Q: The target is a toxin from Pseudomonadota: MTRNFKLTPVAKEDLRSIWIYSFQNWGEAQADKYVTEIYNRFEWLADNPQIGKQRDDVEQGYFCFMQGSHLIFYICEGADIHIIGVLHKSMDVLNYFDS
The starting binder is a nanobody: EVQLVESGGGLVQAGDSLRLSCTASGRIEGSILRAWFRQAPGKEREFVSVISTLRGRTDYADSVRGRFSISADSAKNTVYLQMNSLKPEDTAVYYCAVLDMDIDPDNGGITVSFHWGQGTQVTVSS

Structure prediction before any mutation:
């Protein structure tokens, strides 16, 4: 059974920014660990896309799931999911997607 | 392969300004974060600033916030670091970088790497 995820360019940028922030504050090992935990959640969400909270208030078809201090936003594409953003939980979600 | 060439370094006095440039050549597809780091003698390389070439979002180390400004010219594949109100503690070799993050489920996850330029010396005398 093939359940995969894809990342938008914006979501990749988010992960890189999270890594840089984490590196600055806690060093390379913790930055790697934190981003790896987010990556593992992407795999888990691809296998269990129904677990995320529907966020049609943001855009029809959007789902989110909180991992650590970040919200993972995704949409479903057939049997796969598409990760469209990874936002710090303190961020204004509507403003992030309106940019 | 990506190549990065820094320029604009030099010797200046405290309070002066300098503008560094970093021009990328070769393939930079998928590498959307451009950063500046610096390394003073006897110290570890430290983060200075970053810009997303996709959205233009920026961030800075606390030690330079308000004095340094990062920008990008996508048409020239060039990022700039405008350094104002320079201090002797800003003396360092400044490196530009492209951060690359490879996400490969078949290889066990995430690999993060930097592609570094050769560096440009900035010296601030009192």
């Amino acid at each position: 059974m093939t359940r995969n995820f894809k990342l938008t360019p914006v979501a990749k940028e988010d992960l890189r920014s999270i890594w840089i922030y984490s590196f600055q504050n806690w060093g390379e090992a913790q930055a790697d660990k934190y981003v790896t935990e987010i990556y593992n959640r992407f795999e888990w969400l691809a296998d269990n896309p129904q677990i995320g909270k529907q966020r049609d208030d943001v855009e029809q078809g959007y789902f989110c799931f909180m991992q650590g201090s970040h919200l993972i936003f995704y949409i479903c594409e057939g049997a796969d999911i598409h990760i469209i953003g990874v936002l710090h939980k303190s961020m204004d979600v509507l403003n992030y997607f309106d940019s | 392969e990506v190549q990065l060439v820094e320029s604009g370094g030099g010797l200046v006095q405290a309070g002066d300004s300098l503008r560094l440039s970093c021009t990328a050549s070769g393939r930079i597809e998928g590498s959307i974060l451009r950063a500046w780091f610096r390394q003073a003698p006897g110290k570890e390389r430290e983060f200075v600033s970053v810009i997303s070439t996709l959205r233009g979002r920026t961030d800075y180390a606390d030690s330079v916030r308000g004095r340094f400004s990062i920008s990008a010219d996508s048409a020239k594949n060039t990022v700039y670091l405008q350094m104002n109100s320079l201090k002797p503690e800003d003396t360092a070799v400044y490196y530009c970088a492209v951060l690359d993050m490879d996400i490969d489920p078949d290889n066990g996850g995430i690999t993060v790497s930097f592609h570094w330029g050769q560096g440009t010396q900035v010296t601030v005398s009192s």
Where do they meet?

A: Mainly on a helical face of the target, where Glu13 and Arg16 lie beside the hydrophobic Trp19, Ile20, Val35 and Tyr39. Numbering is sequential along each chain, not an antibody scheme. All structures and outcomes here are model predictions, with nothing measured experimentally.

Q: What do the binder edits Leu33→Gln, Asp100→Trp, Met101→Tyr and Pro105→Arg do?

A: They are expected to reduce affinity. Leu33 in CDR1 rests on target Arg16 and Ile20, and Met101 in CDR3 on target Leu15, Arg16, Trp19 and Val35. The other two are peripheral. Disturbed hydrophobic packing may be responsible, but the candidate has no reliable pose.

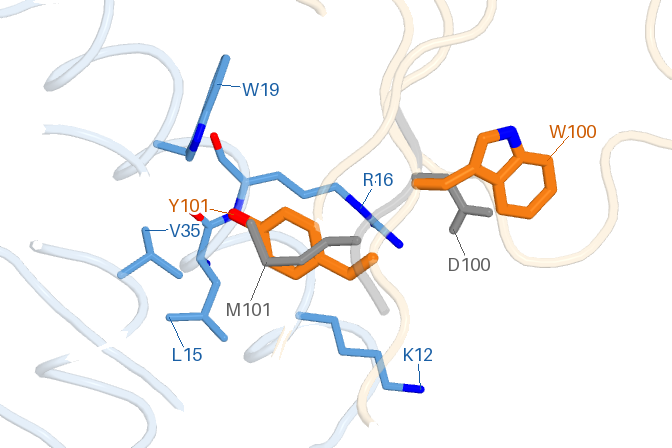
Met101→Tyr and Asp100→Trp near target Leu15, Arg16, Trp19 and Val35, with old side chains gray, new ones orange and target residues blue. These views use one predicted model apiece and draw its polar contacts as dashes; some don't hold up in repeat predictions, and the text doesn't count them.

Q: And Asp104→Glu with Gly109→Leu?

A: The pair is predicted to diminish binding. Both CDR3 residues only graze target Tyr39, and the new placement is uncertain. Losing glycine might restrict the loop.

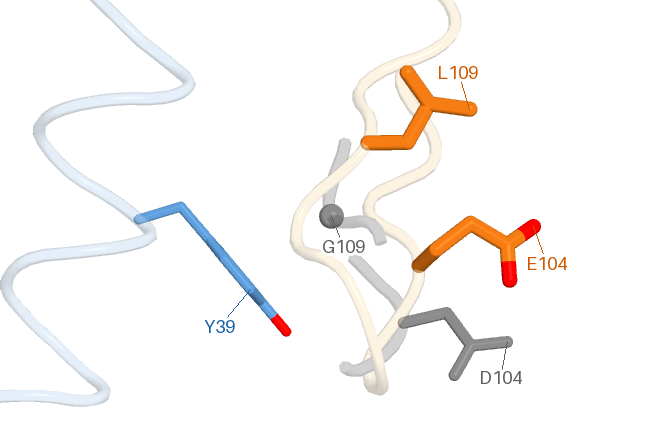
Asp104→Glu and Gly109→Leu beside target Tyr39.

Q: Pro105→Ile alone?

A: This is expected to reduce affinity. The proline just brushes target Tyr39 and Glu43, yet without it no dependable pose emerges. Its ring may help shape CDR3.

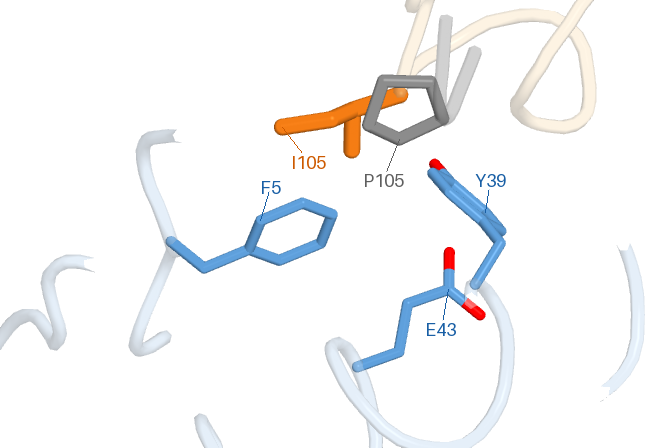
Pro105→Ile with target Phe5, Tyr39 and Glu43.

Q: What about Phe114→Val?

A: The edit is predicted to diminish binding. Phe114 in CDR3 lies against target Trp19. Valine is probably too small to replace that aromatic contact, though its placement is unresolved.

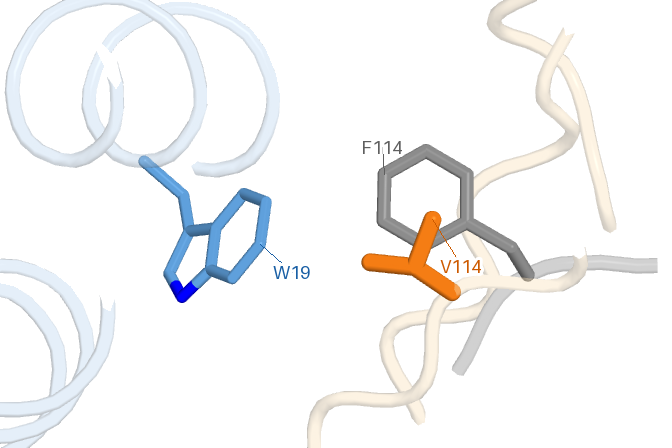
Phe114→Val beside target Trp19.

Q: Ile32→Tyr with Ile110→Val?

A: Together they are expected to enhance affinity, making this the running best. In CDR1, packing against target Glu13 gives way to light touches on Pro9, Glu13 and Arg16. In CDR3, the smaller valine keeps target Tyr39 but loses Val35. These contacts do not explain the gain.

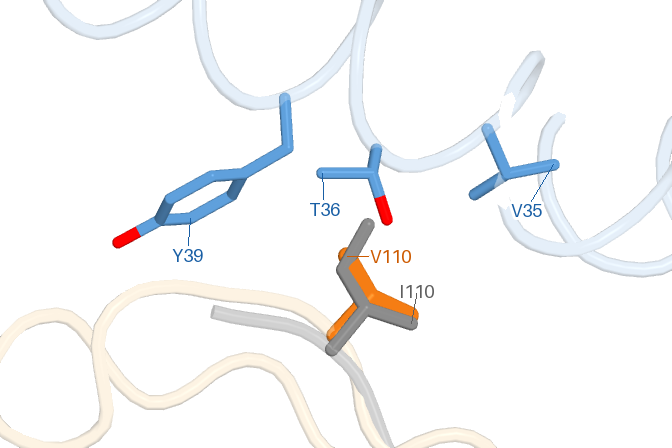
Ile110→Val near target Val35, Thr36 and Tyr39.

Q: From there, Leu33→Tyr, Leu54→Tyr, Met101→Tyr and Asp104→Met?

A: This set is expected to reduce affinity sharply. Leu54 in CDR2 covers target Pro9, Val10 and Glu13, so along with Leu33 and Met101, three packed side chains become bulky rings. Crowding is plausible, but there is no trustworthy pose to show it.

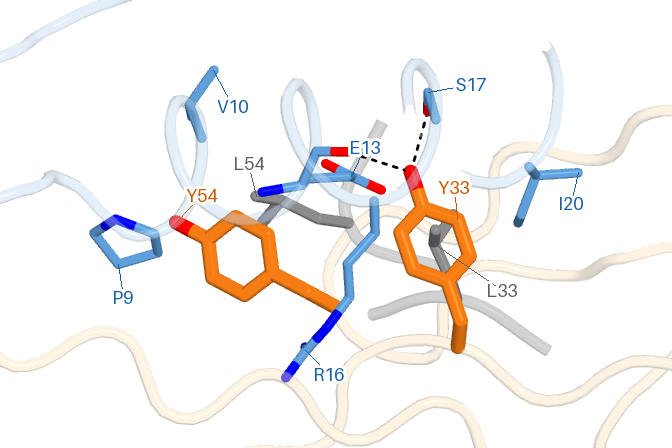
Leu33→Tyr and Leu54→Tyr with target Pro9, Val10, Glu13, Arg16, Ser17 and Ile20.

Q: Gly108→Lys with Val112→Thr?

A: These are predicted to diminish binding greatly, and the pose becomes uncertain. Within CDR3, Gly108 skims target Tyr39 and Val112 leans on target Trp19. The pair adds a charge and a hydroxyl, and either could matter.

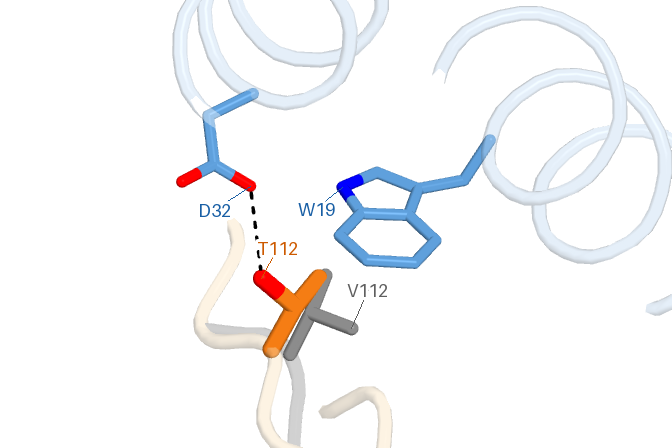
Val112→Thr near target Trp19 and Asp32.

Q: How do Leu33→Met and Ile103→Leu fare?

A: They are expected to reduce affinity. Met33 keeps target Arg16 and Ser17 but trades Ile20 for Glu13, while binder Val50 picks up Ile20. In CDR3, Leu103 adds target Leu15 to Leu7 and Tyr39. Exchanging a hydrophobic partner for a charged one at position 33 may be the cost.

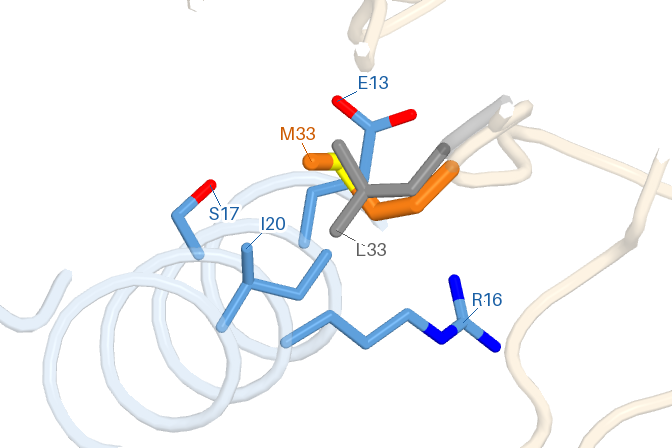
Leu33→Met with target Glu13, Arg16, Ser17 and Ile20.

Q: Gly108→Lys by itself?

A: Predicted binding is essentially unchanged, despite new hydrogen bonds elsewhere, so the edit is not kept. Like glycine, lysine only skims target Tyr39. The earlier loss therefore seems to involve Val112→Thr, alone or in combination.

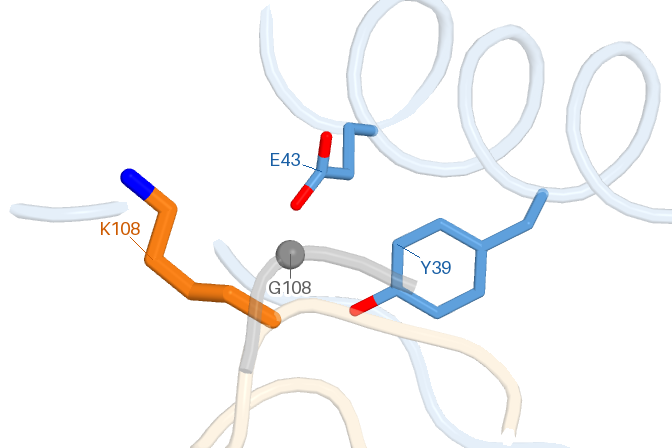
Gly108→Lys near target Tyr39 and Glu43.

Q: Tyr32→Arg, Arg55→Leu, Met101→Phe and Pro105→Ile?

A: The combination is expected to reduce affinity markedly, with no clear pose. Arg55 in CDR2 contacts target Val10 and hydrogen-bonds to the backbone of target Tyr96, which a leucine side chain cannot do. Met101 again becomes aromatic and Pro105 is again lost, so there are several suspects.

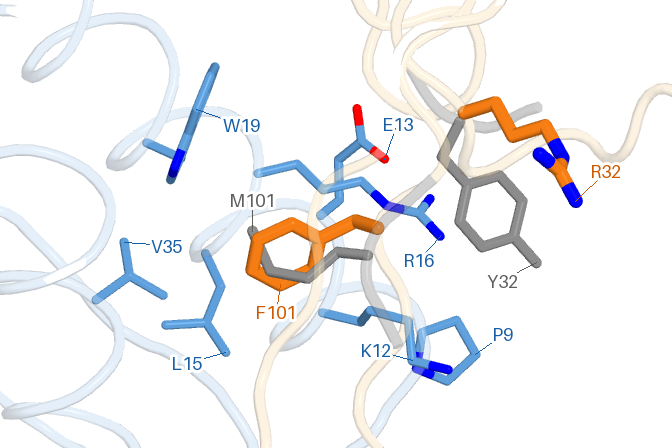
Met101→Phe and Tyr32→Arg near target Pro9, Glu13, Leu15, Arg16, Trp19 and Val35.

Q: Arg55→Tyr with Leu99→Asn?

A: This candidate is predicted to diminish binding severely and cannot be placed reliably. Leu99 in CDR3 sits against target Arg16, Trp19 and Ile20, a largely greasy patch that probably suits asparagine poorly. Losing the Arg55 hydrogen bond could also contribute.

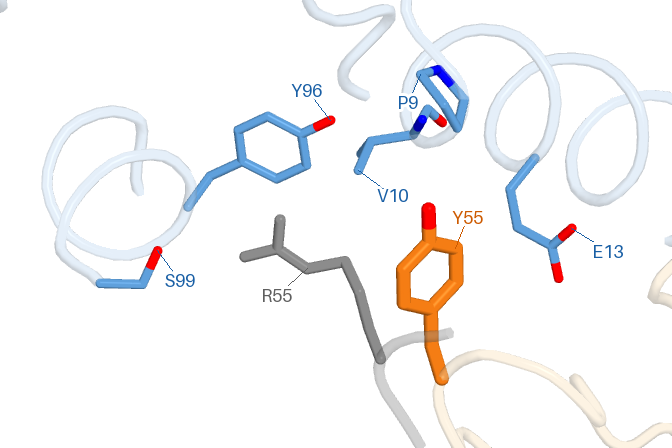
Arg55→Tyr with target Pro9, Val10, Glu13 and Tyr96.

Q: Ser52→Ala, Thr53→Leu, Arg57→Thr and Phe114→Trp?

A: These are expected to enhance affinity, and all carry forward. Ala52 loses serine's hydrogen bond to target Glu13, but the CDR2 backbone at positions 53 to 55 now bonds to that residue. Trp114 spans target Trp19 and Ile20, and binder Asp100 forms a salt bridge with target Arg16. Those gains may outweigh looser contact with target Leu7, Tyr39 and Tyr96, though no single edit can be credited.

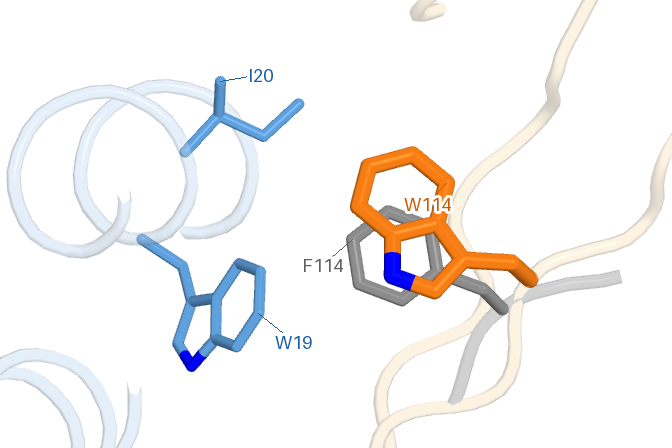
Phe114→Trp beside target Trp19 and Ile20.

Q: Leu99→Phe with Ile103→Val?

A: The pair is predicted to diminish binding greatly, leaving the pose in doubt. Position 99 grows against target Arg16, Trp19 and Ile20, while position 103 shrinks against target Val35 and Tyr39. Either crowding or a gap is possible.

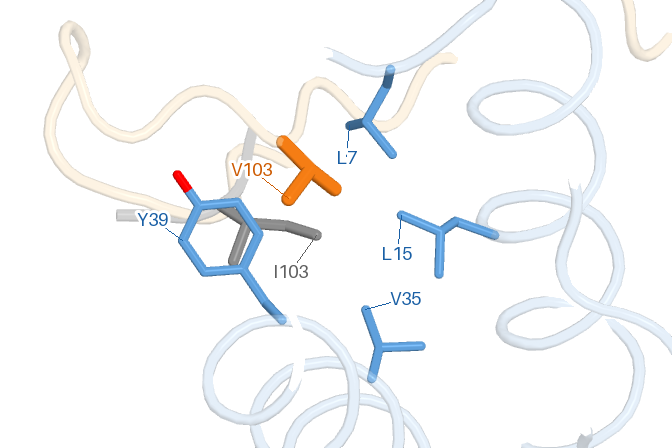
Ile103→Val laid onto the earlier design's pose, with target Leu7, Leu15, Val35 and Tyr39.

Q: And Leu99→Phe with Val112→Thr?

A: This pairing is predicted to boost binding and becomes the running best. Phe99 keeps leucine's partners, and Thr112 stays on target Trp19. Binder Asp102 gains a salt bridge to target Arg16, although Met101 slips off target Val35 and Trp114 off target Trp19. Both edits appear in earlier losing candidates, so context evidently matters, and Ile103→Val becomes the likelier cause of the preceding loss.

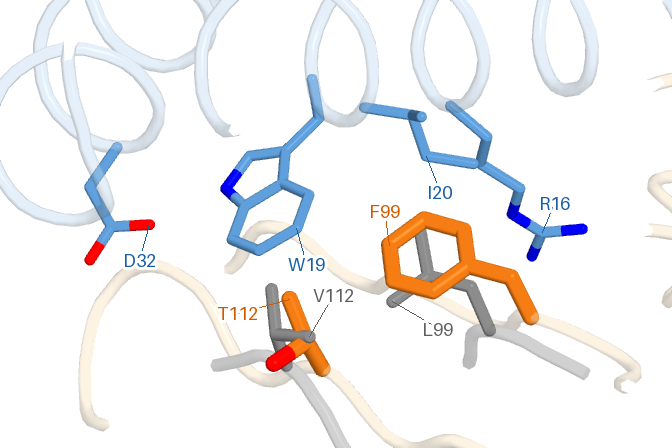
Leu99→Phe and Val112→Thr with target Arg16, Trp19, Ile20 and Asp32.

Q: Ser31→Ala?

A: Expected affinity stays about level, and serine remains. This CDR1 position goes from no steady contact to a faint touch on target Arg16.

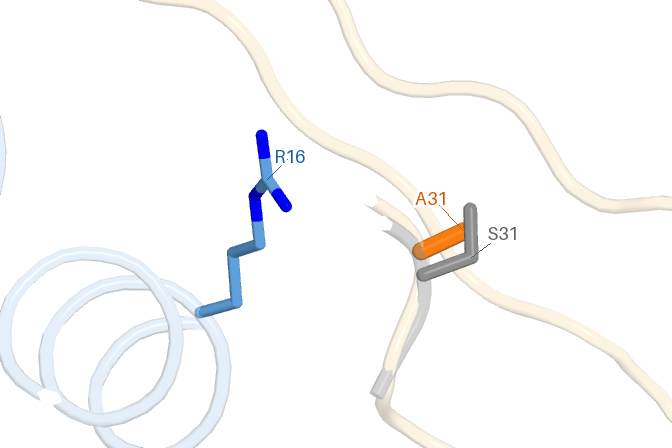
Ser31→Ala near target Arg16.

Q: Glu29→Asp?

A: It is expected to enhance affinity and is kept. Neither acid makes steady contact with the target, so the effect is probably indirect, through the shape of CDR1. Binder Ser31 now meets target Pro9 and Glu13 and takes over from Gly30 in bonding to target Arg16 through its backbone, while Tyr32 leaves target Glu13.

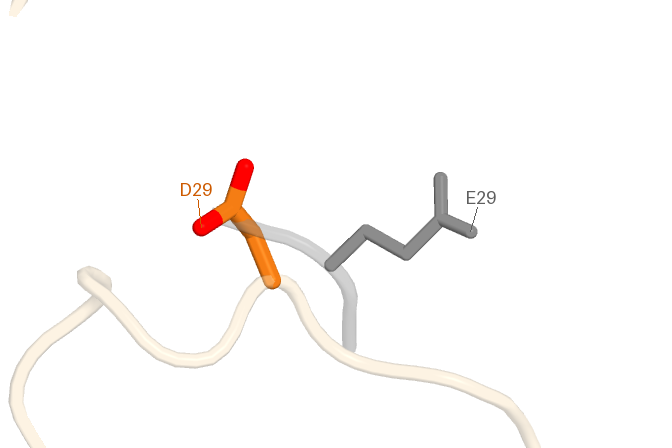
Glu29→Asp, with no target residue close enough to be drawn.

Q: Ala52→Gly, Leu53→Pro, Leu54→Glu and Ile103→Thr?

A: They are predicted to diminish binding substantially. Gly52 and Pro53 only brush target Glu13, and proline has no backbone NH to donate. Glu54 loses target Val10 and puts a like charge beside Glu13. Thr103 swaps target Val35 for Leu7, and the Asp102 salt bridge disappears. Any of these could contribute.

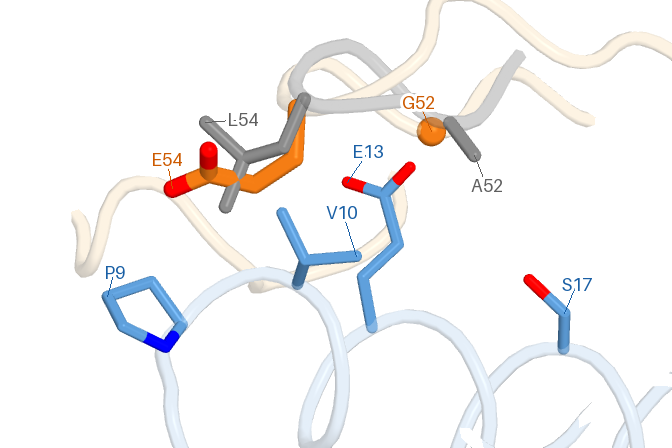
Leu54→Glu and Ala52→Gly with target Pro9, Val10, Glu13 and Ser17.

Q: Which design is best overall?

A: The one reached with Glu29→Asp, which has a confidently modelled interface and is expected to enhance affinity greatly over the start. It also carries Ile32→Tyr, Ser52→Ala, Thr53→Leu, Arg57→Thr, Leu99→Phe, Ile110→Val, Val112→Thr and Phe114→Trp.

Its sequence is: EVQLVESGGGLVQAGDSLRLSCTASGRIDGSYLRAWFRQAPGKEREFVSVIALLRGTTDYADSVRGRFSISADSAKNTVYLQMNSLKPEDTAVYYCAVFDMDIDPDNGGVTTSWHWGQGTQVTVSS

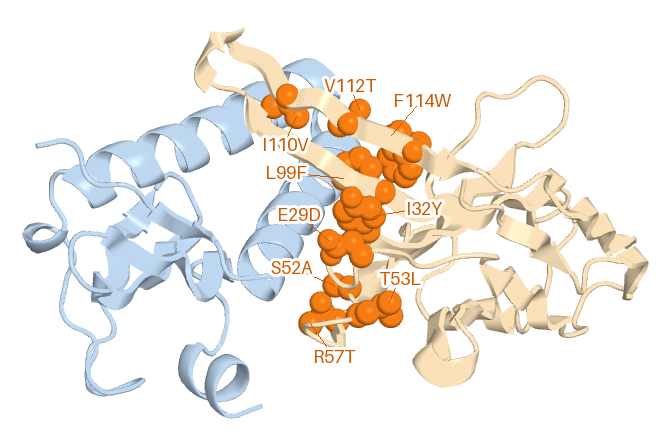
The final complex, with the target pale blue, the binder pale orange and side chains that differ from the start as orange spheres.

Q: What does this target want from a binder?

A: The predictions favor hydrophobic packing supported by polar anchors. Binder Leu33, Phe99 and a large aromatic at 114 cover the patch around target Trp19 and Ile20. Met101 and Ile103 reach target Val35, with Ile103 and Pro105 on Tyr39, while Leu54 covers target Pro9 and Val10. Target Glu13 takes hydrogen bonds from the CDR2 backbone, target Arg16 pairs with binder Asp100 and Asp102, and target Asp14 with binder Arg55.

Single edits argue against valine at 114 and isoleucine at 105, and for aspartate at 29. Less certainly, since the evidence comes from combined edits, the predictions favor avoiding rings at 101, polar side chains at 33 or 99, proline at 53, an acid at 54, and replacement of Arg55 or Ile103.